# Mutating a nanobody against a CinA family protein

The target was a CinA family protein from a Chloroflexota bacterium, possibly a single domain of it.

Target sequence: MPPDPEIFALAQQVGERLRRQGRSLAVAESCTGGLLGGALTDVPGSSAYFLGGVISYADRVKVEQLQVPEGTLHRHGAVSEETAAAMASGVRRLLRADIGVSITGVSGPDAEGTKPVGLTFIGIAAPTLDISNARMALKRRSRGPTGPPASGGGESIKPSSRGGGESVLTHRFQWTGDRWDNRRRSVIAALELLVQTLGAWH

Starting nanobody, numbered sequentially along the chain: EVQLVESGGGLVQPGGSLTLSCAASGFTSRLYSDAWYRQAPGKKRELVAAIGIRDKTEYMDSVKGRFTISRDNAKNSVYLQMNSLRAEDTAVYYCARRSLEEGSLISWGQGTLVTVSS

Predicted starting complex, target first:
Amino acid sequence: MPPDPEIFALAQQVGERLRRQGRSLAVAESCTGGLLGGALTDVPGSSAYFLGGVISYADRVKVEQLQVPEGTLHRHGAVSEETAAAMASGVRRLLRADIGVSITGVSGPDAEGTKPVGLTFIGIAAPTLDISNARMALKRRSRGPTGPPASGGGESIKPSSRGGGESVLTHRFQWTGDRWDNRRRSVIAALELLVQTLGAWH
Amino acid sequence: EVQLVESGGGLVQPGGSLTLSCAASGFTSRLYSDAWYRQAPGKKRELVAAIGIRDKTEYMDSVKGRFTISRDNAKNSVYLQMNSLRAEDTAVYYCARRSLEEGSLISWGQGTLVTVSS
């Protein structure tokens, strides 16, 4: 199938910046089911920077493959800032990538426990200095990928528990579409955050 | 649906010990993680200990070295051994079972009171 032009353009920008910087990327997906990885691989030559990922749809996969702590799932659930951070860090470690990106959320049509349809978290794990630079760049660009932010105060930085110079930038979104719109918006948001994050790293 | 029933709470002196038990019955997901939570009056419920895949355990900092979570699969039961109890351990203790399938299903027991007082 031909790629979505908006998504393809964003994926091209991500690839251009990764290639220029000589950095690799791994993804951890849940609600998006592989759509982010698909969008990245739609770009010819993406094997130069994209390593692959994990579709951690069941929580067992988050625990076993991405080493998301079971305590995190107990305290915060699968759709949370903390789980998104652990997923991003986990896939970065698993694949030995320079950057890990994660998406976890409630696409619909049904809510997930007390978590409403459209609630979504995106994490980006990278070296602490790079994350600090990305935070400054994102502060200048406080708008969400589709205009005004879907929810206010969306970003957070979480230090790595290992003290290995890794930090994780997280963002919270509240989408208002149906299942397919929410999944699409999540892919776009992840790519836009990557473009902005990588743009700050020169 | 899984049902969880706690037992073993009571009054104990500081420095004492107690064992909490949680008996599980009924249907549960293929994979799950068990936990003990506690809630003191006027405070938020907090995770005390968890045990999950391959019996991997996690503890809150203030109970490390004093509390031990364990599980007996043959009896479908989860335990919390509490040693060197302190006044700040006084709370209602809840057993919880979380499905490790997406969908965030958590089943809760009704709680058992632990009072640490001289």
């Amino acid at each position: 199938m031909p790629p979505d032009p908006e998504i393809f353009a964003l994926a091209q920008q991500v690839g251009e910046r990764l290639r220029r910087q000589g950095r690799s990327l791994a993804v951890a997906e849940s609600c998006t089911g592989g759509l982010l990885g698909g969008a990245l691989t739609d770009v010819p030559g993406s094997s130069a920077y994209f390593l692959g990922g994990v579709i951690s749809y069941a929580d067992r996969v988050k625990v076993e493959q991405l080493q998301v702590p079971e305590g995190t799932l107990h305290r915060h659930g699968a759709v949370s800032e903390e789980t998104a951070a652990a997923m991003a860090s986990g896939v970065r470690r698993l694949l030995r990538a320079d950057i890990g990106v994660s998406i976890t959320g409630v696409s619909g049509p049904d809510a997930e426990g007390t978590k409403p349809v459209g609630l979504t978290f995106i994490g980006i794990a990278a070296p602490t200095l790079d994350i600090s630079n990305a935070r400054m760049a994102l502060k200048r660009r406080s708008r969400g990928p589709t205009g005004p932010p879907a929810s206010g105060g969306g970003e957070s930085i979480k230090p790595s528990s290992r003290g290995g110079g890794e930090s994780v930038l997280t963002h919270r979104f509240q989408w208002t579409g149906d299942r397919w719109d929410n999944r699409r918006r999540s892919v776009i948001a992840a790519l836009e955050l990557l473009v902005q994050t990588l743009g700050a790293w020169h | 649906e899984v049902q969880l029933v706690e037992s073993g709470g009571g009054l104990v002196q500081p420095g004492g010990s107690l064992t909490l038990s949680c008996a599980a019955s009924g249907f549960t997901s293929r994979l799950y993680s068990d936990a003990w939570y506690r809630q003191a009056p006027g405070k938020k419920r907090e995770l005390v200990a968890a045990i999950g895949i391959r019996d991997k355990t996690e503890y809150m900092d203030s109970v490390k070295g004093r509390f031990t979570i364990s599980r007996d699969n043959a009896k479908n039961s989860v335990y919390l051994q509490m040693n060197s109890l302190r006044a700040e351990d006084t709370a209602v203790y809840y057993c919880a079972r979380r499905s490790l399938e997406e969908g965030s299903l958590i089943s809760w027991g009704q709680g058992t009171l632990v009072t640490v007082s001289s």

Every structure and binding outcome here was computed, and none was measured.

Round 1. With the nanobody mutations Ser33 to Thr, Ile53 to Glu and Glu102 to Tyr, interaction with the target was predicted to be disfavoured relative to the starting design, which remained the parent. Ser33 had hydrogen-bonded to target Glu70 and His74, Ile53 had packed against target Val63 and Glu64, and Glu102 had made no lasting contact. The variant could not be placed reliably. A carboxylate at position 53 may have been repelled by the target's nearby glutamates, but no mutation was tested alone.

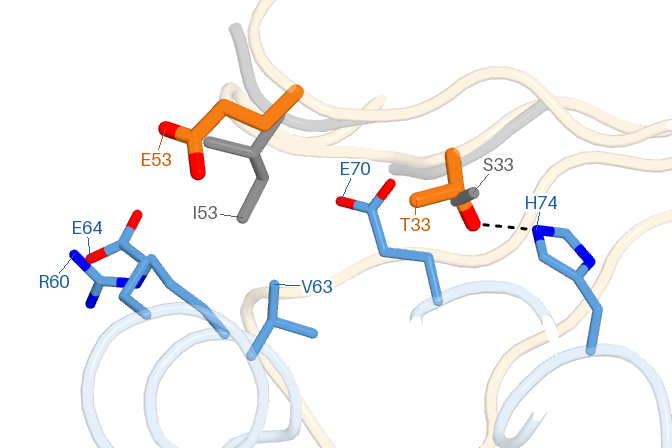
Ile53 to Glu and Ser33 to Thr near target Val63, Glu64, Glu70 and His74, with old side chains gray, new ones orange and target residues blue. Only one of the repeated predictions is pictured each time, with dashes for its possible hydrogen bonds; the text follows the consensus of the predictions, so the two can differ.

Round 2. The predicted outcome of Ala35 to Ser was a less stable complex. This CDR1 alanine had rested against target His74, and with serine the binding mode became uncertain. A small nonpolar group probably suited the histidine ring better than a hydroxyl did.

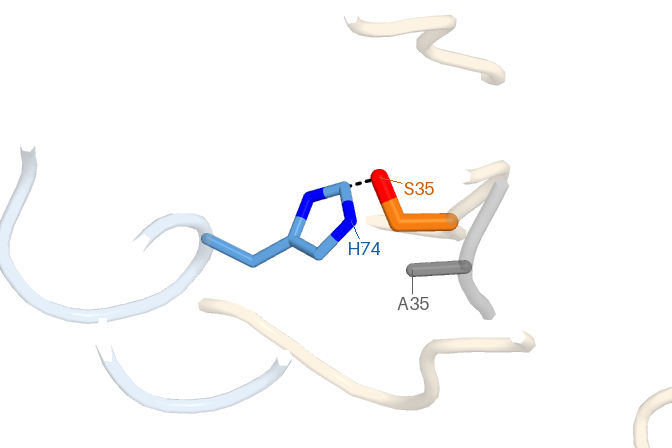
Ala35 to Ser beside target His74.

Round 3. The computed consequence of Ser33 to His with Ile53 to Tyr was weakened binding. No dependable pose emerged. Two rings may have crowded the space beside target Glu70, which had hydrogen-bonded to both Ser33 and the Ile53 backbone, although their effects could not be separated.

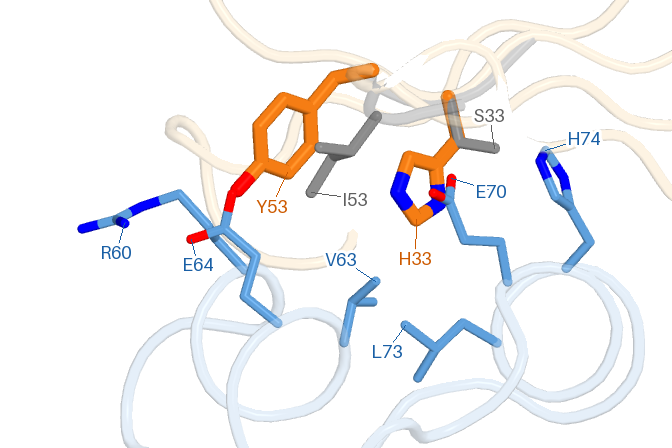
Ile53 to Tyr and Ser33 to His, laid onto the parent's pose, near target Val63, Glu64, Glu70 and His74.

Round 4. Arg98 to Leu, Glu101 to Thr and Ser104 to Asp were modelled together in CDR3 and appeared to impair binding. Arg98 had formed a salt bridge with target Asp59, Ser104 had hydrogen-bonded to target Glu112, and Glu101 had lacked a consistent partner. The variant's placement was uncertain. Removing a positive charge and adding a negative one beside acidic target residues was a plausible cause.

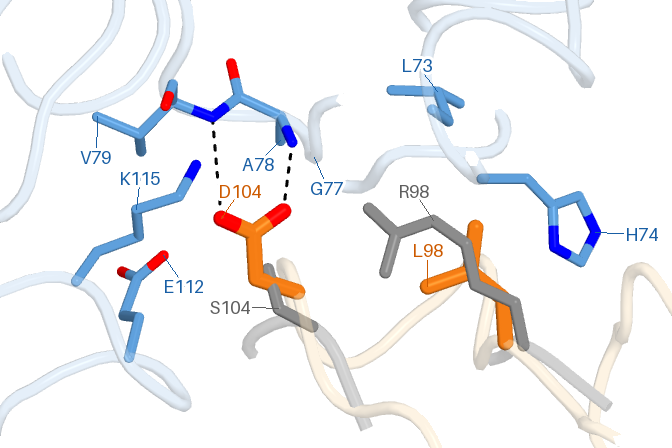
Arg98 to Leu and Ser104 to Asp near target Leu73, His74, Glu112 and Lys115.

Round 5. Were Gly103 to Lys adopted, the target was expected to be held more tightly. The CDR3 glycine had made no stable contact, whereas lysine lay against target Tyr57 and Glu112. Its long chain probably supplied packing surface, with a charge that complemented the glutamate. This variant became the parent.

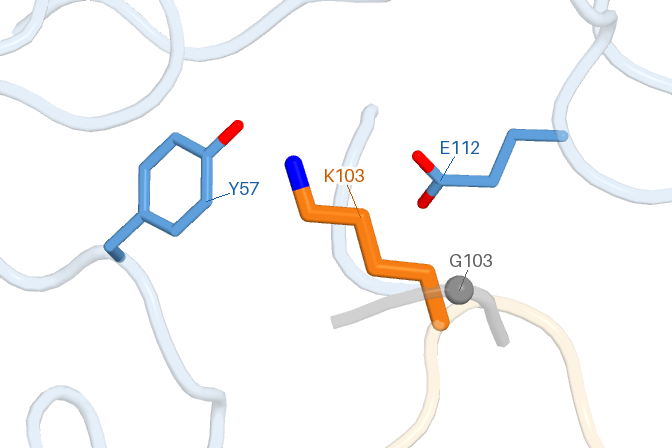
Gly103 to Lys beside target Tyr57 and Glu112.

Round 6. Computed against the parent, Leu31 to Tyr was positive for binding. Both side chains packed against target Arg60 from CDR1, but a flat ring may have offered arginine the better surface. Elsewhere, nanobody Leu100 gained contact with target Asp59, while Glu101 lost a salt bridge that it had made to target Arg60 in the parent. Tyr31 was carried forward.

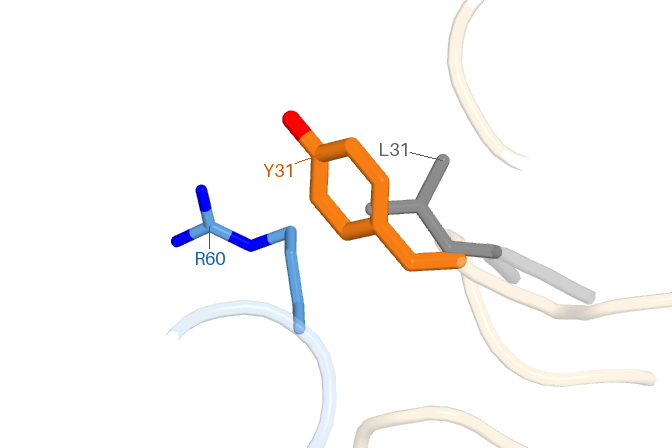
Leu31 to Tyr beside target Arg60.

Round 7. Under the Ser99 to His variant, predicted interaction with the target was essentially unaffected. The CDR3 serine had only grazed target Asp59, and histidine found no regular partner. Nanobody Glu101 recovered its salt bridge to target Arg60 without clear net benefit, so the parent kept Ser99.

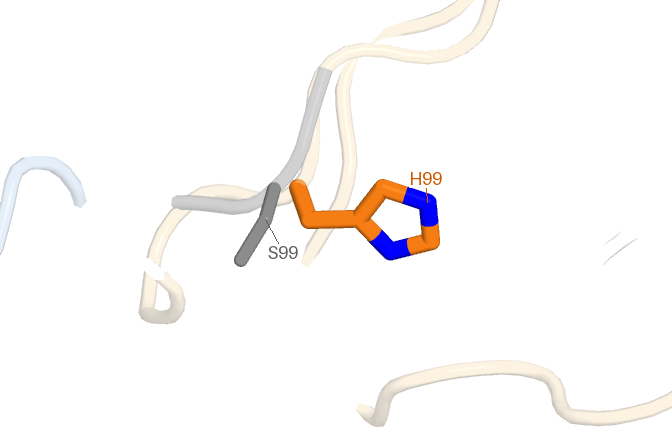
Ser99 to His, with no target residue close enough to be drawn.

Round 8. The predicted outcome of Gly52 to Arg was a greatly destabilized complex. This CDR2 glycine had lain at the fringe of target Glu70. Although arginine offered a complementary charge, the variant had no reliable pose, suggesting that the site could not accommodate it.

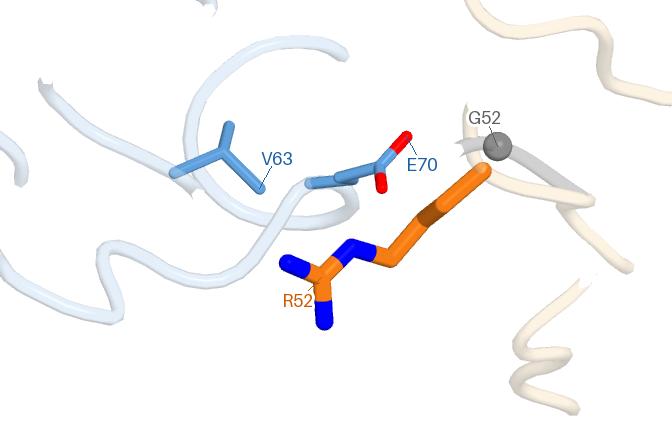
Gly52 to Arg, laid onto the parent's pose, near target Val63 and Glu70.

Round 9. The computed consequence of Gly52 to Asp was severely weakened binding. Again the nanobody could not be positioned with confidence. Repulsion from target Glu70 was possible, but the failure of both charges pointed more toward limited space or a backbone shape that required glycine.

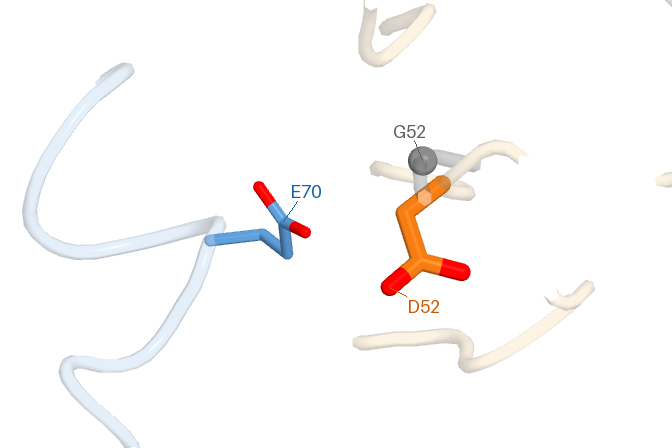
Gly52 to Asp beside target Glu70.

Round 10. When Asp34 to Ile was modelled, it appeared to impair binding greatly. This CDR1 aspartate had only brushed target His74, so its contacts did not explain why the pose became uncertain. It may have supported the local fold that presented its neighbours Ser33 and Ala35.

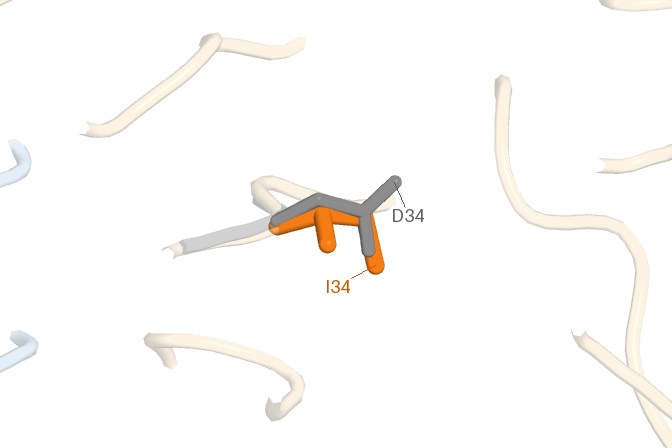
Asp34 to Ile, laid onto the parent's pose, with no target residue close enough to be drawn.

Round 11. Were Ser99 to Thr adopted, the target was expected to be held far more weakly. No convincing pose remained, although serine's contact with target Asp59 had been marginal. Since the larger histidine had been tolerated, size alone was an unlikely cause. Threonine's branch at the beta carbon, next to the backbone, may have distorted CDR3.

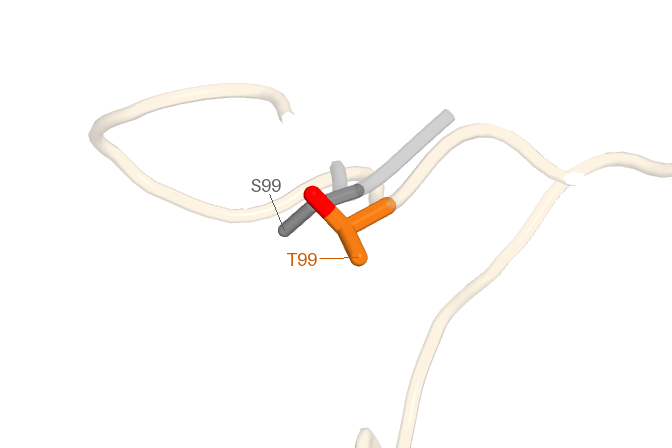
Ser99 to Thr, with no target residue close enough to be drawn.

Round 12. Computed against the parent, the combination of Tyr31 to Asp, Ala50 to Tyr and Arg98 to Tyr was positive for binding. Asp31 added a salt bridge to its packing against target Arg60. In CDR2, Ala50 had scarcely reached target His74, whereas Tyr50 covered it along with Glu70 and Gly71. Tyr98 replaced the salt bridge to target Asp59 with a hydrogen bond and extended its packing from target Leu73 to Asp59 and His74. Nanobody Ser104 gained a hydrogen bond to target Glu112, while Leu47 lost contact with target His74 and Glu58 lost its bonds to the target backbone at Glu70 and Gly71. Broader aromatic packing may have outweighed these losses, but no single mutation could be credited. All three entered the parent.

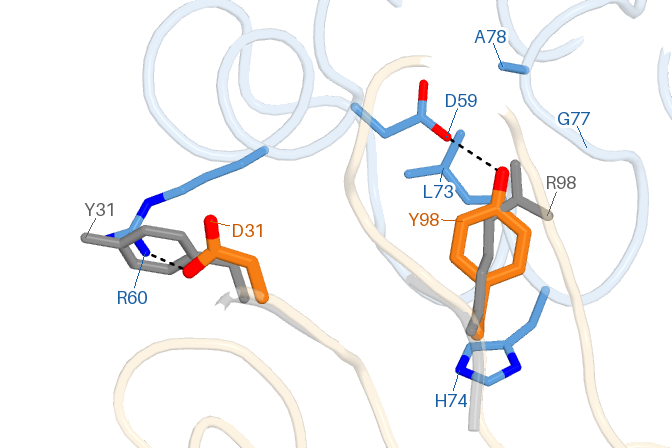
Arg98 to Tyr and Tyr31 to Asp near target Asp59, Arg60, Leu73 and His74.

Round 13. Under the Tyr50 to His variant, predicted interaction with the target was about the same. Histidine covered target Glu70, Gly71 and His74 as tyrosine had, and nanobody Ser33 gained a backbone hydrogen bond to target His74. Either ring seemed adequate, and Tyr50 stayed.

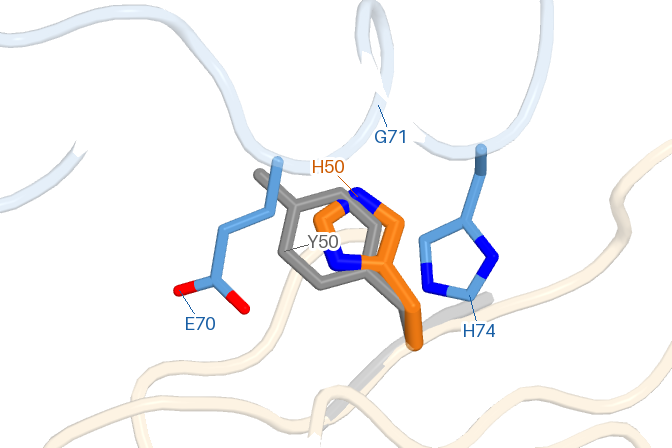
Tyr50 to His beside target Glu70, Gly71 and His74.

Round 14. The predicted outcome of Asp34 to Thr with Leu100 to Trp was a much less stable complex. Leu100 in CDR3 had packed against target Asp59 and Arg60 and joined them through backbone-to-backbone hydrogen bonds. The variant had no trustworthy pose. Tryptophan may have been too bulky, but replacing Asp34 had already proved costly in round 10, so either mutation could have been responsible.

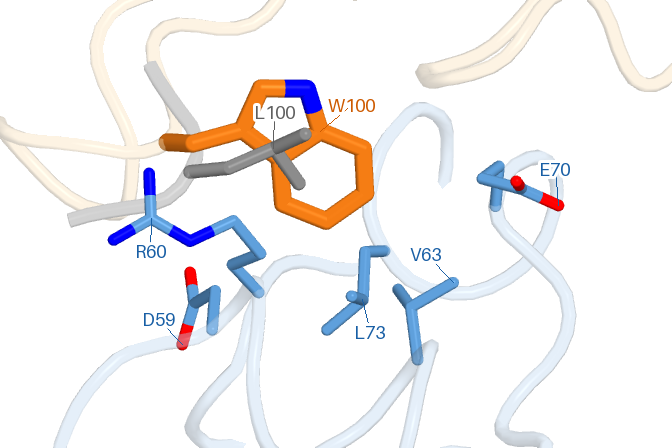
Leu100 to Trp near target Asp59, Arg60, Val63 and Leu73.

Round 15. The computed consequence of Asp31 to Tyr with Ser33 to Thr was strengthened binding. Tyr31 gave up the salt bridge but still lay against target Arg60. Thr33 kept the hydrogen bond to target Glu70 and added packing there, perhaps through its extra methyl group, while its bond to target His74 became a backbone one. That histidine gained packing from nanobody Tyr37 and Ile106 and lost it from Tyr50. Both mutations were carried forward, with their separate contributions unknown. The result suggested that Thr33 had not been the main problem in round 1, although the parent had since changed.

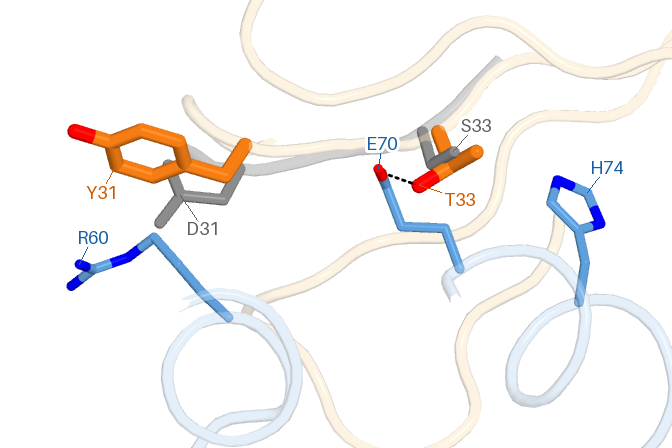
Ser33 to Thr and Asp31 to Tyr near target Arg60, Glu70 and His74.

Round 16. When Leu100 to Ile was modelled, it appeared to impair binding severely. Isoleucine retained the packing and backbone bonds with target Asp59 and Arg60, but nanobody Ile53 lost contact with target Val63, as did Ile106 with target His74. Beta branching may have shifted the loops, though these contact changes hardly explained so large an effect.

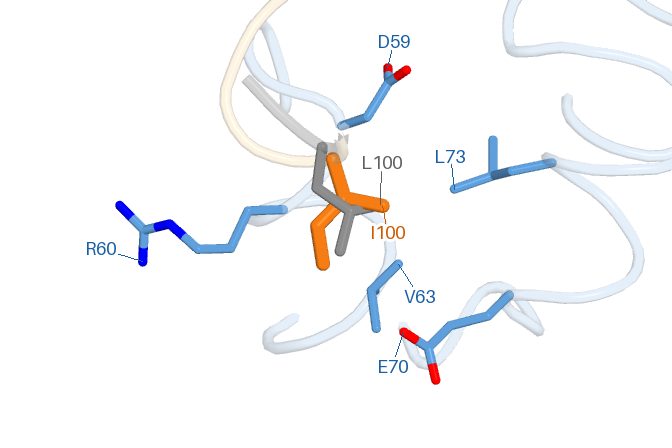
Leu100 to Ile near target Asp59, Arg60, Val63 and Leu73.

Round 17. Were Gly52 to Ser adopted, the target was expected to be held far more weakly. Serine, like glycine, only skimmed target Glu70, but the neighbouring Ile53 lost its packing against target Val63. The failure of even a small, neutral residue supported the inference that this site needed glycine's compactness or backbone freedom. The parent was retained.

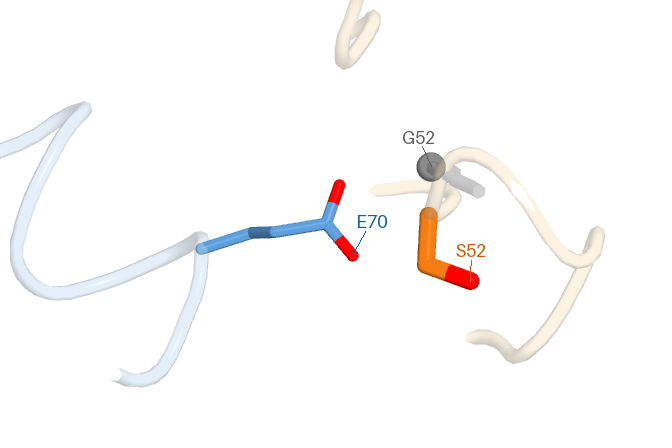
Gly52 to Ser beside target Glu70.

The best design overall was that of round 15, which was predicted to bind far better than the start, with a confidently modelled interface. It carried Leu31 to Tyr, Ser33 to Thr, Ala50 to Tyr, Arg98 to Tyr and Gly103 to Lys.

Final sequence: EVQLVESGGGLVQPGGSLTLSCAASGFTSRYYTDAWYRQAPGKKRELVAYIGIRDKTEYMDSVKGRFTISRDNAKNSVYLQMNSLRAEDTAVYYCARYSLEEKSLISWGQGTLVTVSS

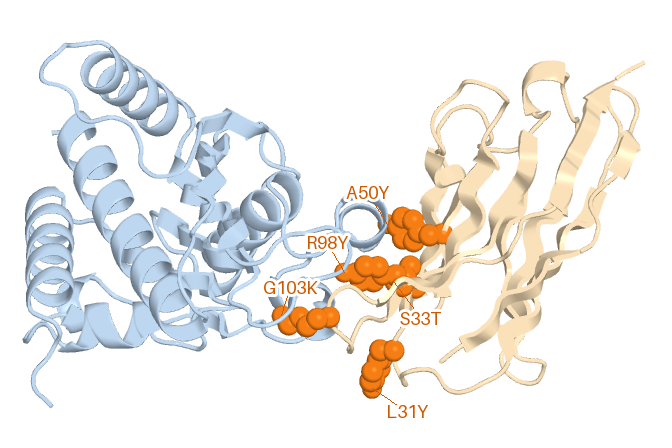
The whole final complex, with the target pale blue, the nanobody pale orange and side chains that differ from the start as orange spheres.

The predictions favoured a binder that surrounded the target's helical stretch from Glu70 to His74. Small side chains, Thr33 and Ala35, sat against His74, accompanied by framework Tyr37, Tyr98 and Ile106, while tyrosine or histidine at position 50 covered target Glu70 and Gly71. Target Asp59 and Arg60 were best met by Leu100 and its backbone bonds, with Tyr98 bonding to the aspartate and Tyr31 and Glu101 engaging the arginine. Nonpolar Ile53 suited target Val63 and Glu64, and the binder's positive Arg54 and Lys103 met target Glu64 and Glu112, respectively.

The predictions most strongly disfavoured replacing binder Gly52 or placing beta-branched residues at positions 34, 99 and 100, even though three of these four sites hardly contacted the target. They also disfavoured a hydroxyl at position 35. Less certainly, because the evidence came from combined mutations, they argued against rings at positions 33 and 53 and against acidic residues at positions 53 and 104, which faced the target's glutamates.